Designing a minibinder against a putative phage-associated protein

The target is a putative phage-associated protein from Butyricimonas faecihominis.

Target sequence: MKSEAIALANYFVDLAKRDNKPLRQWGLMKRVYITYGFYLALYDKSILDPTVDRVEAWDKGPVITTVQEQFKYYKGDITGKASIGDETPELTDNSVKAVADMVWKRYTGYTDQQLVDLLHREGTPWSLCYRKGANATIPDLYTKTYYLKIVENLRARKANEQ

Starting binder sequence: DDEDDADDANSNADNISDEEAAKISSELVSGGMTKEQFMKALSSGKFKSFTMLQLRALHERLQ

Predicted structure:
Amino acid sequence: MKSEAIALANYFVDLAKRDNKPLRQWGLMKRVYITYGFYLALYDKSILDPTVDRVEAWDKGPVITTVQEQFKYYKGDITGKASIGDETPELTDNSVKAVADMVWKRYTGYTDQQLVDLLHREGTPWSLCYRKGANATIPDLYTKTYYLKIVENLRARKANEQ
Amino acid sequence: DDEDDADDANSNADNISDEEAAKISSELVSGGMTKEQFMKALSSGKFKSFTMLQLRALHERLQ
Repeated sequence: MKSEAIALANYFVDLAKRDNKPLRQWGLMKRVYITYGFYLALYDKSILDPTVDRVEAWDKGPVITTVQEQFKYYKGDITGKASIGDETPELTDNSVKAVADMVWKRYTGYTDQQLVDLLHREGTPWSLCYRKGANATIPDLYTKTYYLKIVENLRARKANEQ
Repeated sequence: DDEDDADDANSNADNISDEEAAKISSELVSGGMTKEQFMKALSSGKFKSFTMLQLRALHERLQ
């Protein structure tokens, strides 16, 4: 699968505009990472291309480097989509859109700091890989395994609420 | 409304102890489990009761 990272970021910019919600670079980054994690768990596929995308543990949480490169100059609210050359990447895969929609809905009430705190918790892929100053790689298998556990817990919780 | 990540606490409550994980891990290491075998087993759900920290600890002991 070709990398969908920038298309996914642009999709969240669209959703933020639609809902009149502020979106800043770190909040965008964390939503893209979380979507990447759920997609690995739900579809056993990556939305990233390892020849161009890196997933790294930075001080403020997981970073997908291609997204960081496109949005790093925003000091405040993101006001526009990223372009690659003369193209503005857009999601075309309905399964990626569906997971993005679920992530948007599930975490719409989180502040950027709450998302950072969520992804910093002990036992998260970030916490297992982070070393100060190293920008250490977060292996996709760690992210997949973590989000499989989240999916299983969510399914078990839903079943118990019947 | 769903709590944002009560699953974190619930996941920890359902996992095996560090002592039990260490025992199983030692058996797998002395049985010759490779990193490739570990990755396949992990992908197939073999280690559902392990915490992420326990999984990392096992992974680091394999060749």

Every structure and every binding outcome described here is computed; nothing has been measured.

Step 1. Q: The parent sequence, meaning the best design so far, is here the starting binder. Asp4 sits in its N-terminal loop and holds no lasting contact with the target. What does Asp4Glu do, keeping the negative charge but lengthening the side chain? A: Predicted binding is essentially unchanged, and the parent sequence stays as it is. Glu4 only grazes the target's Tyr110, while the binder's Asp2 picks up a salt bridge with the target's Arg157. The charge is the same in both versions, which may be why so little changes.

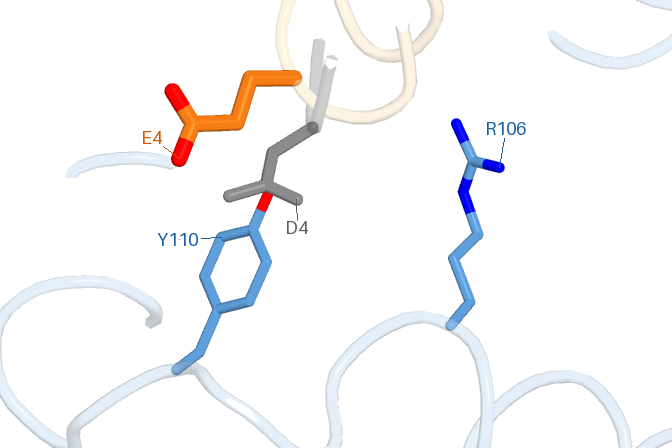
Asp4Glu in close-up, with the old side chain in gray, the new one in orange, and the target's Arg106 and Tyr110 in blue. Only one of the repeated predictions is pictured each time, with dashes for its possible hydrogen bonds; the description keeps to bonds found in a majority of the models.

Step 2. Q: Three swaps arrive together. Ala6Pro is in the N-terminal loop, where Ala6 lightly touches the target's Arg157. Leu42Val is in helix 2, where Leu42 rests against Leu141 and Thr145. His59Glu is in helix 3, where His59 hydrogen-bonds to Tyr142. Do they help as a set? A: Yes, predicted binding is stronger, and all three are carried forward. Pro6 now lies against Leu154 and Arg157, and its backbone hydrogen-bonds to Asn153. Val42 keeps both of its neighbours, and Glu59 keeps the bond to Tyr142 while also packing on it. The fuller contact at position 6 may contribute, but the swaps are not separated.

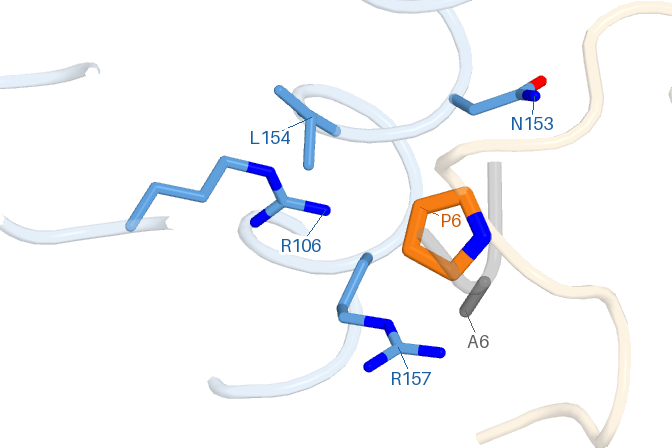
Ala6Pro in close-up, the old binder laid onto the new pose, with the target's Arg106, Asn153, Leu154 and Arg157.

Step 3. Q: Asp1Asn and Asp8Glu both fall in the N-terminal loop. Asp1 has no steady partner, and Asp8 hydrogen-bonds to the target's Asn153 through its backbone. Can the loop absorb two such modest changes? A: Predicted binding is far weaker, so the parent sequence stands. The model no longer settles on a trustworthy placement for the binder, so no new contacts can be read. The old contacts do not explain so large a drop, nor which swap causes it.

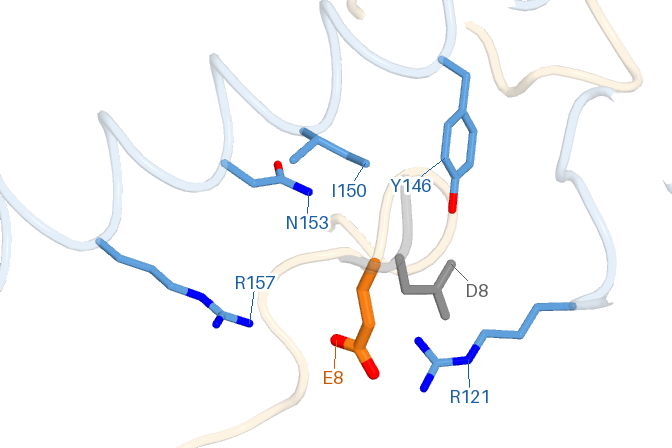
Asp8Glu in close-up, with the target's Arg121, Tyr146, Ile150, Asn153 and Arg157.

Step 4. Q: Ala9, in the same loop, packs against the target's Tyr146 and Lys149. Would Ala9Gln, which is longer and polar, get more from this spot? A: Predicted binding is weaker, and the swap is dropped. Gln9 does keep the packing and adds a hydrogen bond to the backbone of Tyr146. However, Asp8 loses its backbone bond to Asn153, and the binder's Arg56 trades its bond with Tyr142 for one to the backbone of Leu128. A polar side chain probably suits this packed spot poorly.

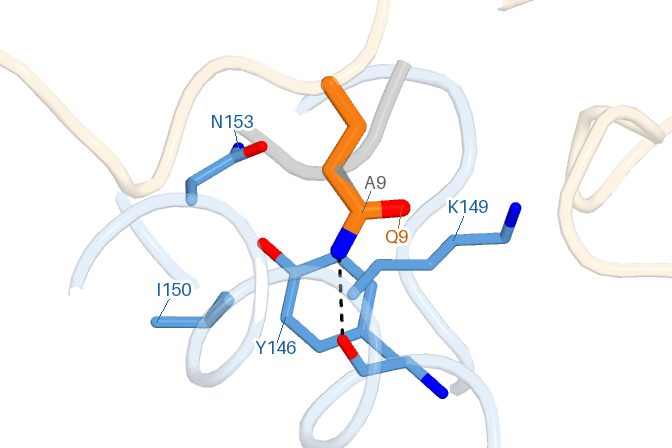
Ala9Gln in close-up, with the target's Tyr146, Lys149, Ile150 and Asn153.

Step 5. Q: Next come Ser11Arg, Lys48Ser and Glu59Tyr. Ser11, in the N-terminal loop, brushes the target's Asn153. Lys48, in the loop after helix 2, bonds to Lys149 through its backbone. Glu59, in helix 3, hydrogen-bonds to Tyr142 and packs on it. Does an aromatic ring at 59 pay off in this company? A: Predicted binding is weaker, and none of the three is kept. Arg11 finds no steady partner, and Ser48 retains the backbone bond. Tyr59 packs on Leu141 and Tyr142 but gives up the hydrogen bond, a plausible part of the loss, though the swaps are not tested apart.

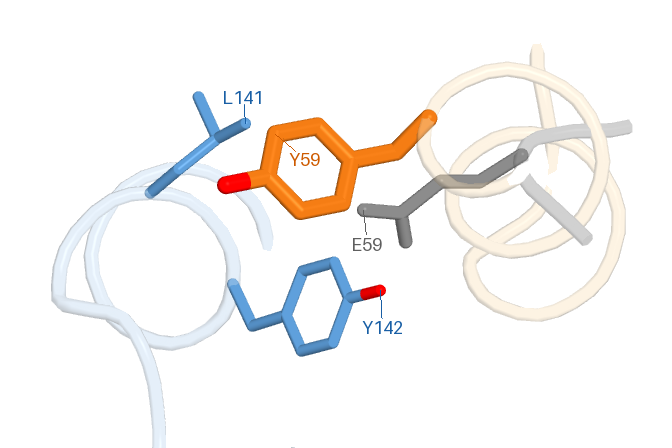
Glu59Tyr in close-up, with the target's Leu141 and Tyr142.

Step 6. Q: Asp2His is near the start of the N-terminal loop, where Asp2 has no steady contact in the parent sequence. Thr51Val is in the loop before helix 3, where Thr51 lightly touches the target's Lys149. Are positions this quiet free to change? A: Not as a pair: predicted binding is far weaker, and the parent sequence is retained. The binder's position becomes too uncertain to interpret. Losing a negative charge at 2 might matter near a target rich in arginine, but the contacts do not show it.

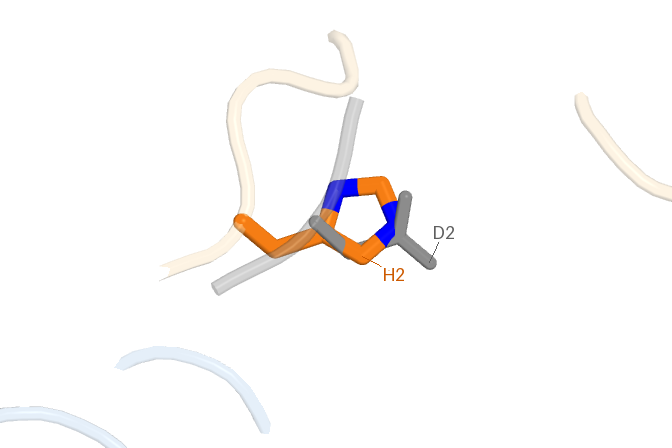
Asp2His in close-up, with no target residue close enough to be drawn.

Step 7. Q: Asp7Glu lengthens an acid in the N-terminal loop that forms a salt bridge with the target's Arg106, hydrogen-bonds to Tyr107, packs on Tyr107 and Leu118, and bonds to Tyr146 through its backbone. Ser43Asp, in helix 2, replaces a side chain that only skims Leu141 and Lys144. What happens? A: Predicted binding is stronger, and both swaps move into the parent sequence. Glu7 reproduces every contact of Asp7. Asp43 packs on Leu141 and gains a salt bridge with Lys144, though it also sits near the like-charged Asp44 of the target. The new salt bridge is the likelier source of the gain, but the pair is not split here.

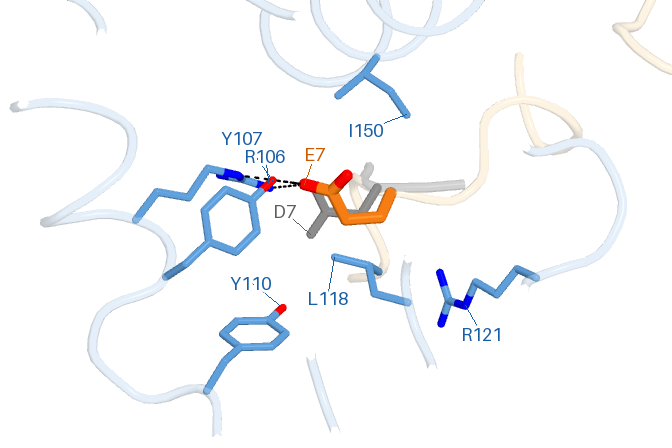
Asp7Glu in close-up, with the target's Arg106, Tyr107, Tyr110, Leu118, Arg121 and Ile150.

Step 8. Q: Glu59Gly tests helix 3 alone. Glu59 hydrogen-bonds to the target's Tyr142 and packs on it. How much rests on that side chain? A: A great deal, it seems: predicted binding is far weaker, and Glu59 stays. Gly59 has no steady contact, and new packing of the binder's Leu53 on Leu128 does not make up for it. Glycine simply has no side chain with which to reach Tyr142.

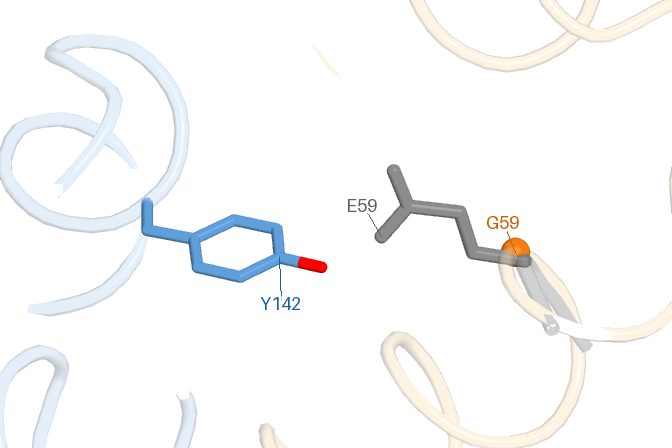
Glu59Gly in close-up, with the target's Tyr142.

Step 9. Q: Two glycines are tried together. Ser11Gly is in the N-terminal loop, where Ser11 lightly touches the target's Asn153. Leu53Gly is in helix 3, where Leu53 packs on Glu122 and Gly123. Is either side chain needed? A: Predicted binding is weaker, and the parent sequence is unchanged. Gly11 has no steady contact, and Gly53 only grazes Leu128. The lost leucine packing is the more likely cause, though the two are not tested separately.

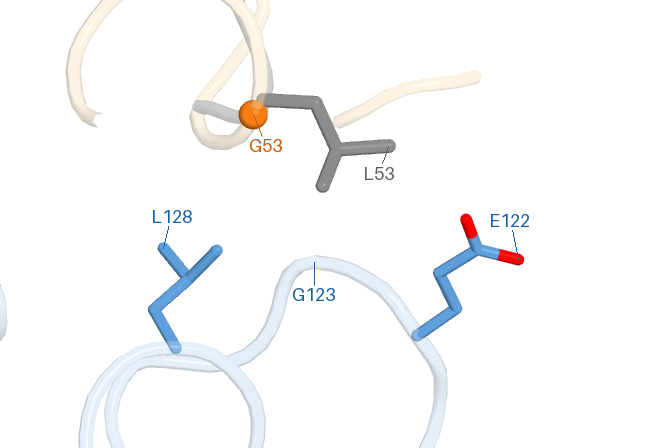
Leu53Gly in close-up, with the target's Glu122, Gly123 and Leu128.

Step 10. Q: Leu55, in helix 3, scarcely meets the target's Thr145. Leu55Ile keeps the size and greasiness but changes the shape. Can that matter? A: Predicted binding is stronger, and Ile55 is carried forward. It packs on Tyr142, while Leu53 packs on Leu128 and Arg56 hydrogen-bonds to the backbone of Leu128. There are losses too: Pro6 leaves Leu154 and Arg157, and Glu7 loses its salt bridge with Arg106. The better nonpolar fit against Tyr142 may outweigh them.

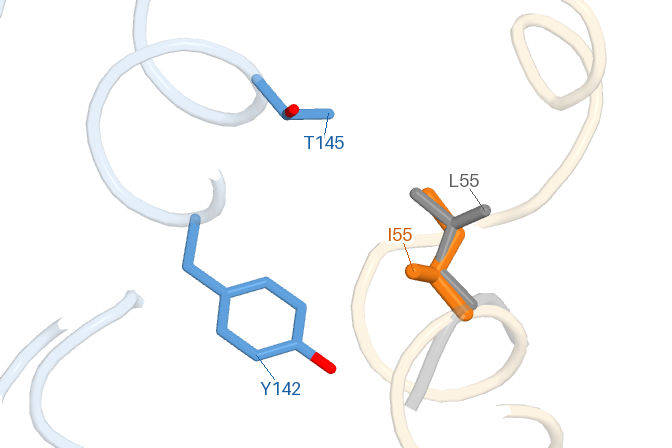
Leu55Ile in close-up, with the target's Tyr142 and Thr145.

Step 11. Q: Glu7 now hydrogen-bonds to the target's Tyr107 and Tyr146, packs on Leu118, and keeps its backbone bond to Tyr146. Does Glu7Asp, a return to the shorter acid, change the picture? A: Predicted binding is about the same, so Glu7 remains. Asp7 recovers the salt bridge with Arg106, bonds to and packs on Tyr107, and still packs on Leu118. Either acid seems to serve here, presumably because both carry the negative charge.

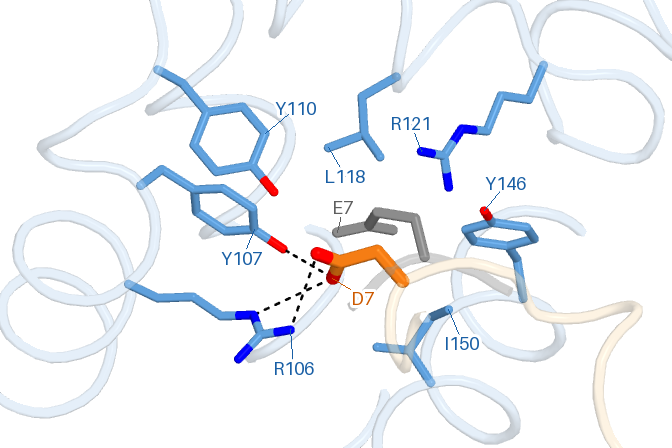
Glu7Asp in close-up, with the target's Arg106, Tyr107, Tyr110, Leu118, Arg121, Tyr146 and Ile150.

Step 12. Q: Glu7Gln removes the charge from the residue just described. Ala9Val enlarges a loop side chain packed on the target's Tyr146 and Lys149. Phe50Glu changes a loop residue whose backbone bonds to Lys149. What does the trio do? A: Predicted binding is far weaker, and all three are set aside. No reliable pose emerges, so the new contacts are unknown. Losing the acid at 7 or the aromatic ring at 50 could be to blame, but nothing here separates them.

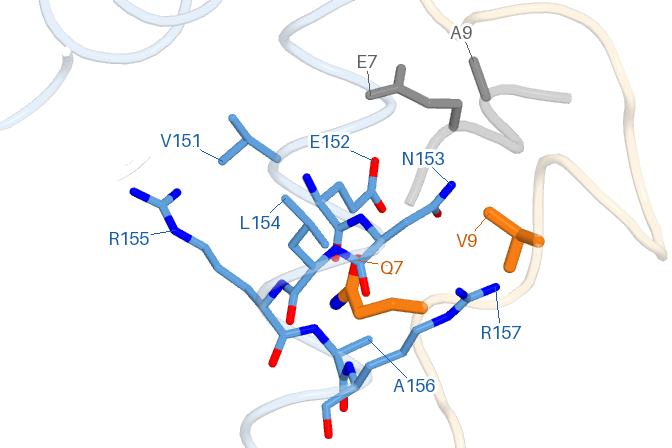
Glu7Gln and Ala9Val in close-up, the variant laid onto the earlier design's pose, with the target's Val151, Glu152, Asn153, Leu154, Arg155, Ala156 and Arg157.

Step 13. Q: Ala9Ile puts a larger, greasy side chain in the loop spot against the target's Tyr146 and Lys149, this time alone. Is there room? A: Predicted binding is stronger, and Ile9 joins the parent sequence. It packs on the same two residues. Pro6 regains its backbone bond to Asn153 and its packing on Leu154, and Glu7 regains the salt bridge with Arg106. Extra nonpolar surface probably suits this spot, in keeping with the poorer showing of polar Gln9.

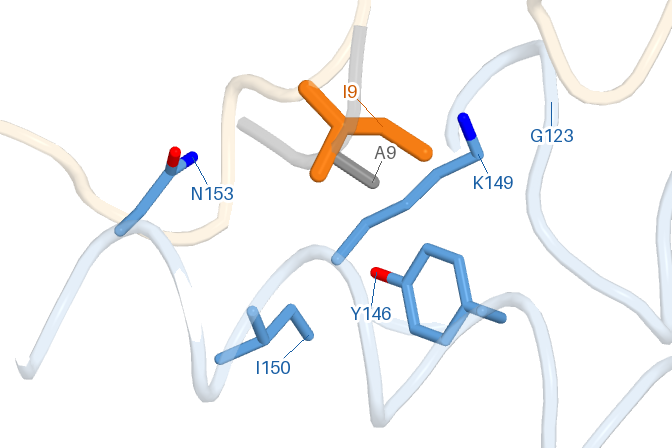
Ala9Ile in close-up, with the target's Gly123, Tyr146, Lys149, Ile150 and Asn153.

Step 14. Q: Asp5, in the N-terminal loop, forms a salt bridge with the target's Arg121. What follows from Asp5Pro? A: Predicted binding is far weaker, and Asp5 is kept. Pro5 packs on Tyr110 and Gln114 instead, Asp4 loses its packing and salt bridge with Arg157, and Pro6 loses its backbone bond to Asn153. An uncharged proline cannot pair with Arg121, which likely accounts for part of the fall.

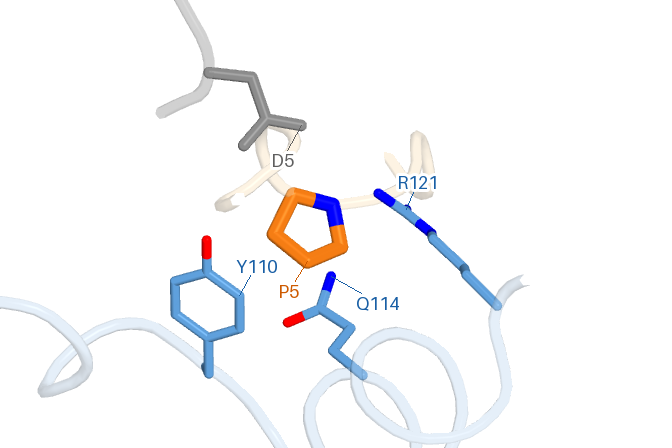
Asp5Pro in close-up, the old binder laid onto the new pose, with the target's Tyr110, Gln114 and Arg121.

Step 15. Q: Asp4Leu, Glu7Gln and Arg56Lys come as a set. In the loop, Asp4 packs on and salt-bridges Arg157, while Glu7 salt-bridges Arg106, hydrogen-bonds to Tyr107, and packs on Tyr107, Leu118 and Ile150. In helix 3, Arg56 packs on Leu128 and Tyr142. Can the interface spare two acids? A: Predicted binding is weaker, and the parent sequence holds. Leu4 keeps only a backbone bond to Arg157. Gln7 still bonds to Tyr107 and packs on Leu118 and Ile150, but without the salt bridge. Lys56 packs as Arg56 did. The two lost charge pairs are the likeliest reason, though their shares are unknown.

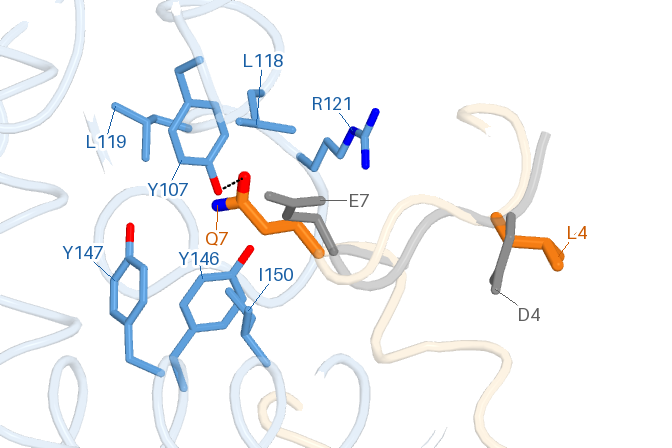
Glu7Gln and Asp4Leu in close-up, with the target's Tyr107, Leu118, Leu119, Arg121, Tyr146, Tyr147 and Ile150.

Step 16. Q: Pro6Asp changes a loop residue that packs on the target's Leu154 and bonds to Asn153 through its backbone. Asp43Ser undoes the helix 2 acid that packs on Leu141 and pairs with Lys144, close to Asp44. Does the new acid make up for the old one? A: Predicted binding is far weaker, and neither swap is kept. Asp6 actually retains its contacts and adds packing and a salt bridge with Arg157. Ser43 hydrogen-bonds to Asp44 and Lys144 but has no charge to pair with the lysine. Asn12 also loses its bond to Asn153, and Leu53 its packing on Glu122. These changes do not fully explain so large a drop.

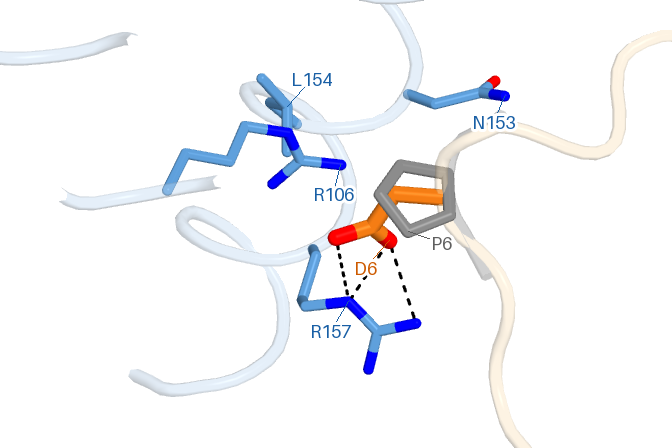
Pro6Asp in close-up, with the target's Arg106, Asn153, Leu154 and Arg157.

The overall best is the parent sequence set in step 13, with predicted binding far stronger than the starting binder's. It carries Ala6Pro, Asp7Glu, Ala9Ile, Leu42Val, Ser43Asp, Leu55Ile and His59Glu.

Final binder sequence: DDEDDPEDINSNADNISDEEAAKISSELVSGGMTKEQFMKAVDSGKFKSFTMLQIRALEERLQ

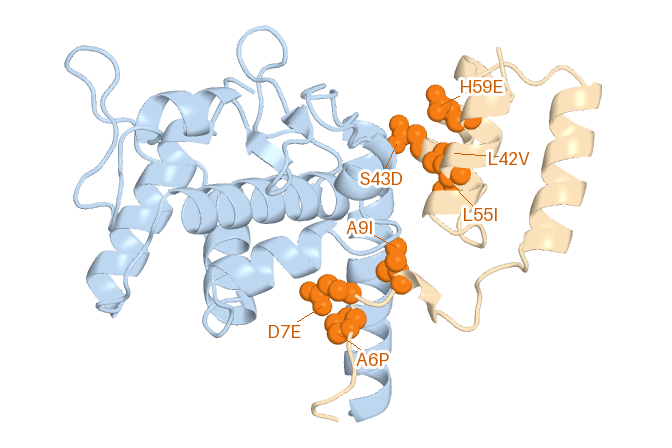
The whole final complex, with the target in pale blue, the binder in pale orange, and the side chains that differ from the start shown as orange spheres.

What this target wants from a binder

The predictions favor an acidic N-terminal loop facing the target's arginines. Position 5 has the clearest case for an acid, opposite Arg121. Position 7 accepts Asp or Glu near Arg106 and Tyr107, while Gln appears only in weaker combinations. Position 4 tolerates either acid, and its Leu version also comes from a weaker set. Between them, position 9 favors a greasy side chain, with Ile ahead of Ala and Ala ahead of Gln.

On the helices, position 55 favors Ile beside Tyr142, and position 59 needs a side chain that can hydrogen-bond to Tyr142, with Glu the best supported. Asp43, opposite Lys144, Pro6, near Asn153 and Leu154, and Leu53 look worth keeping, though all three were tested only alongside other swaps. Met52 packs broadly in the final model, around Tyr142, Tyr146 and Lys149, but was never varied.

The predictions advise against glycine at 59 and proline at 5, and against assuming that quiet loop positions are free to change.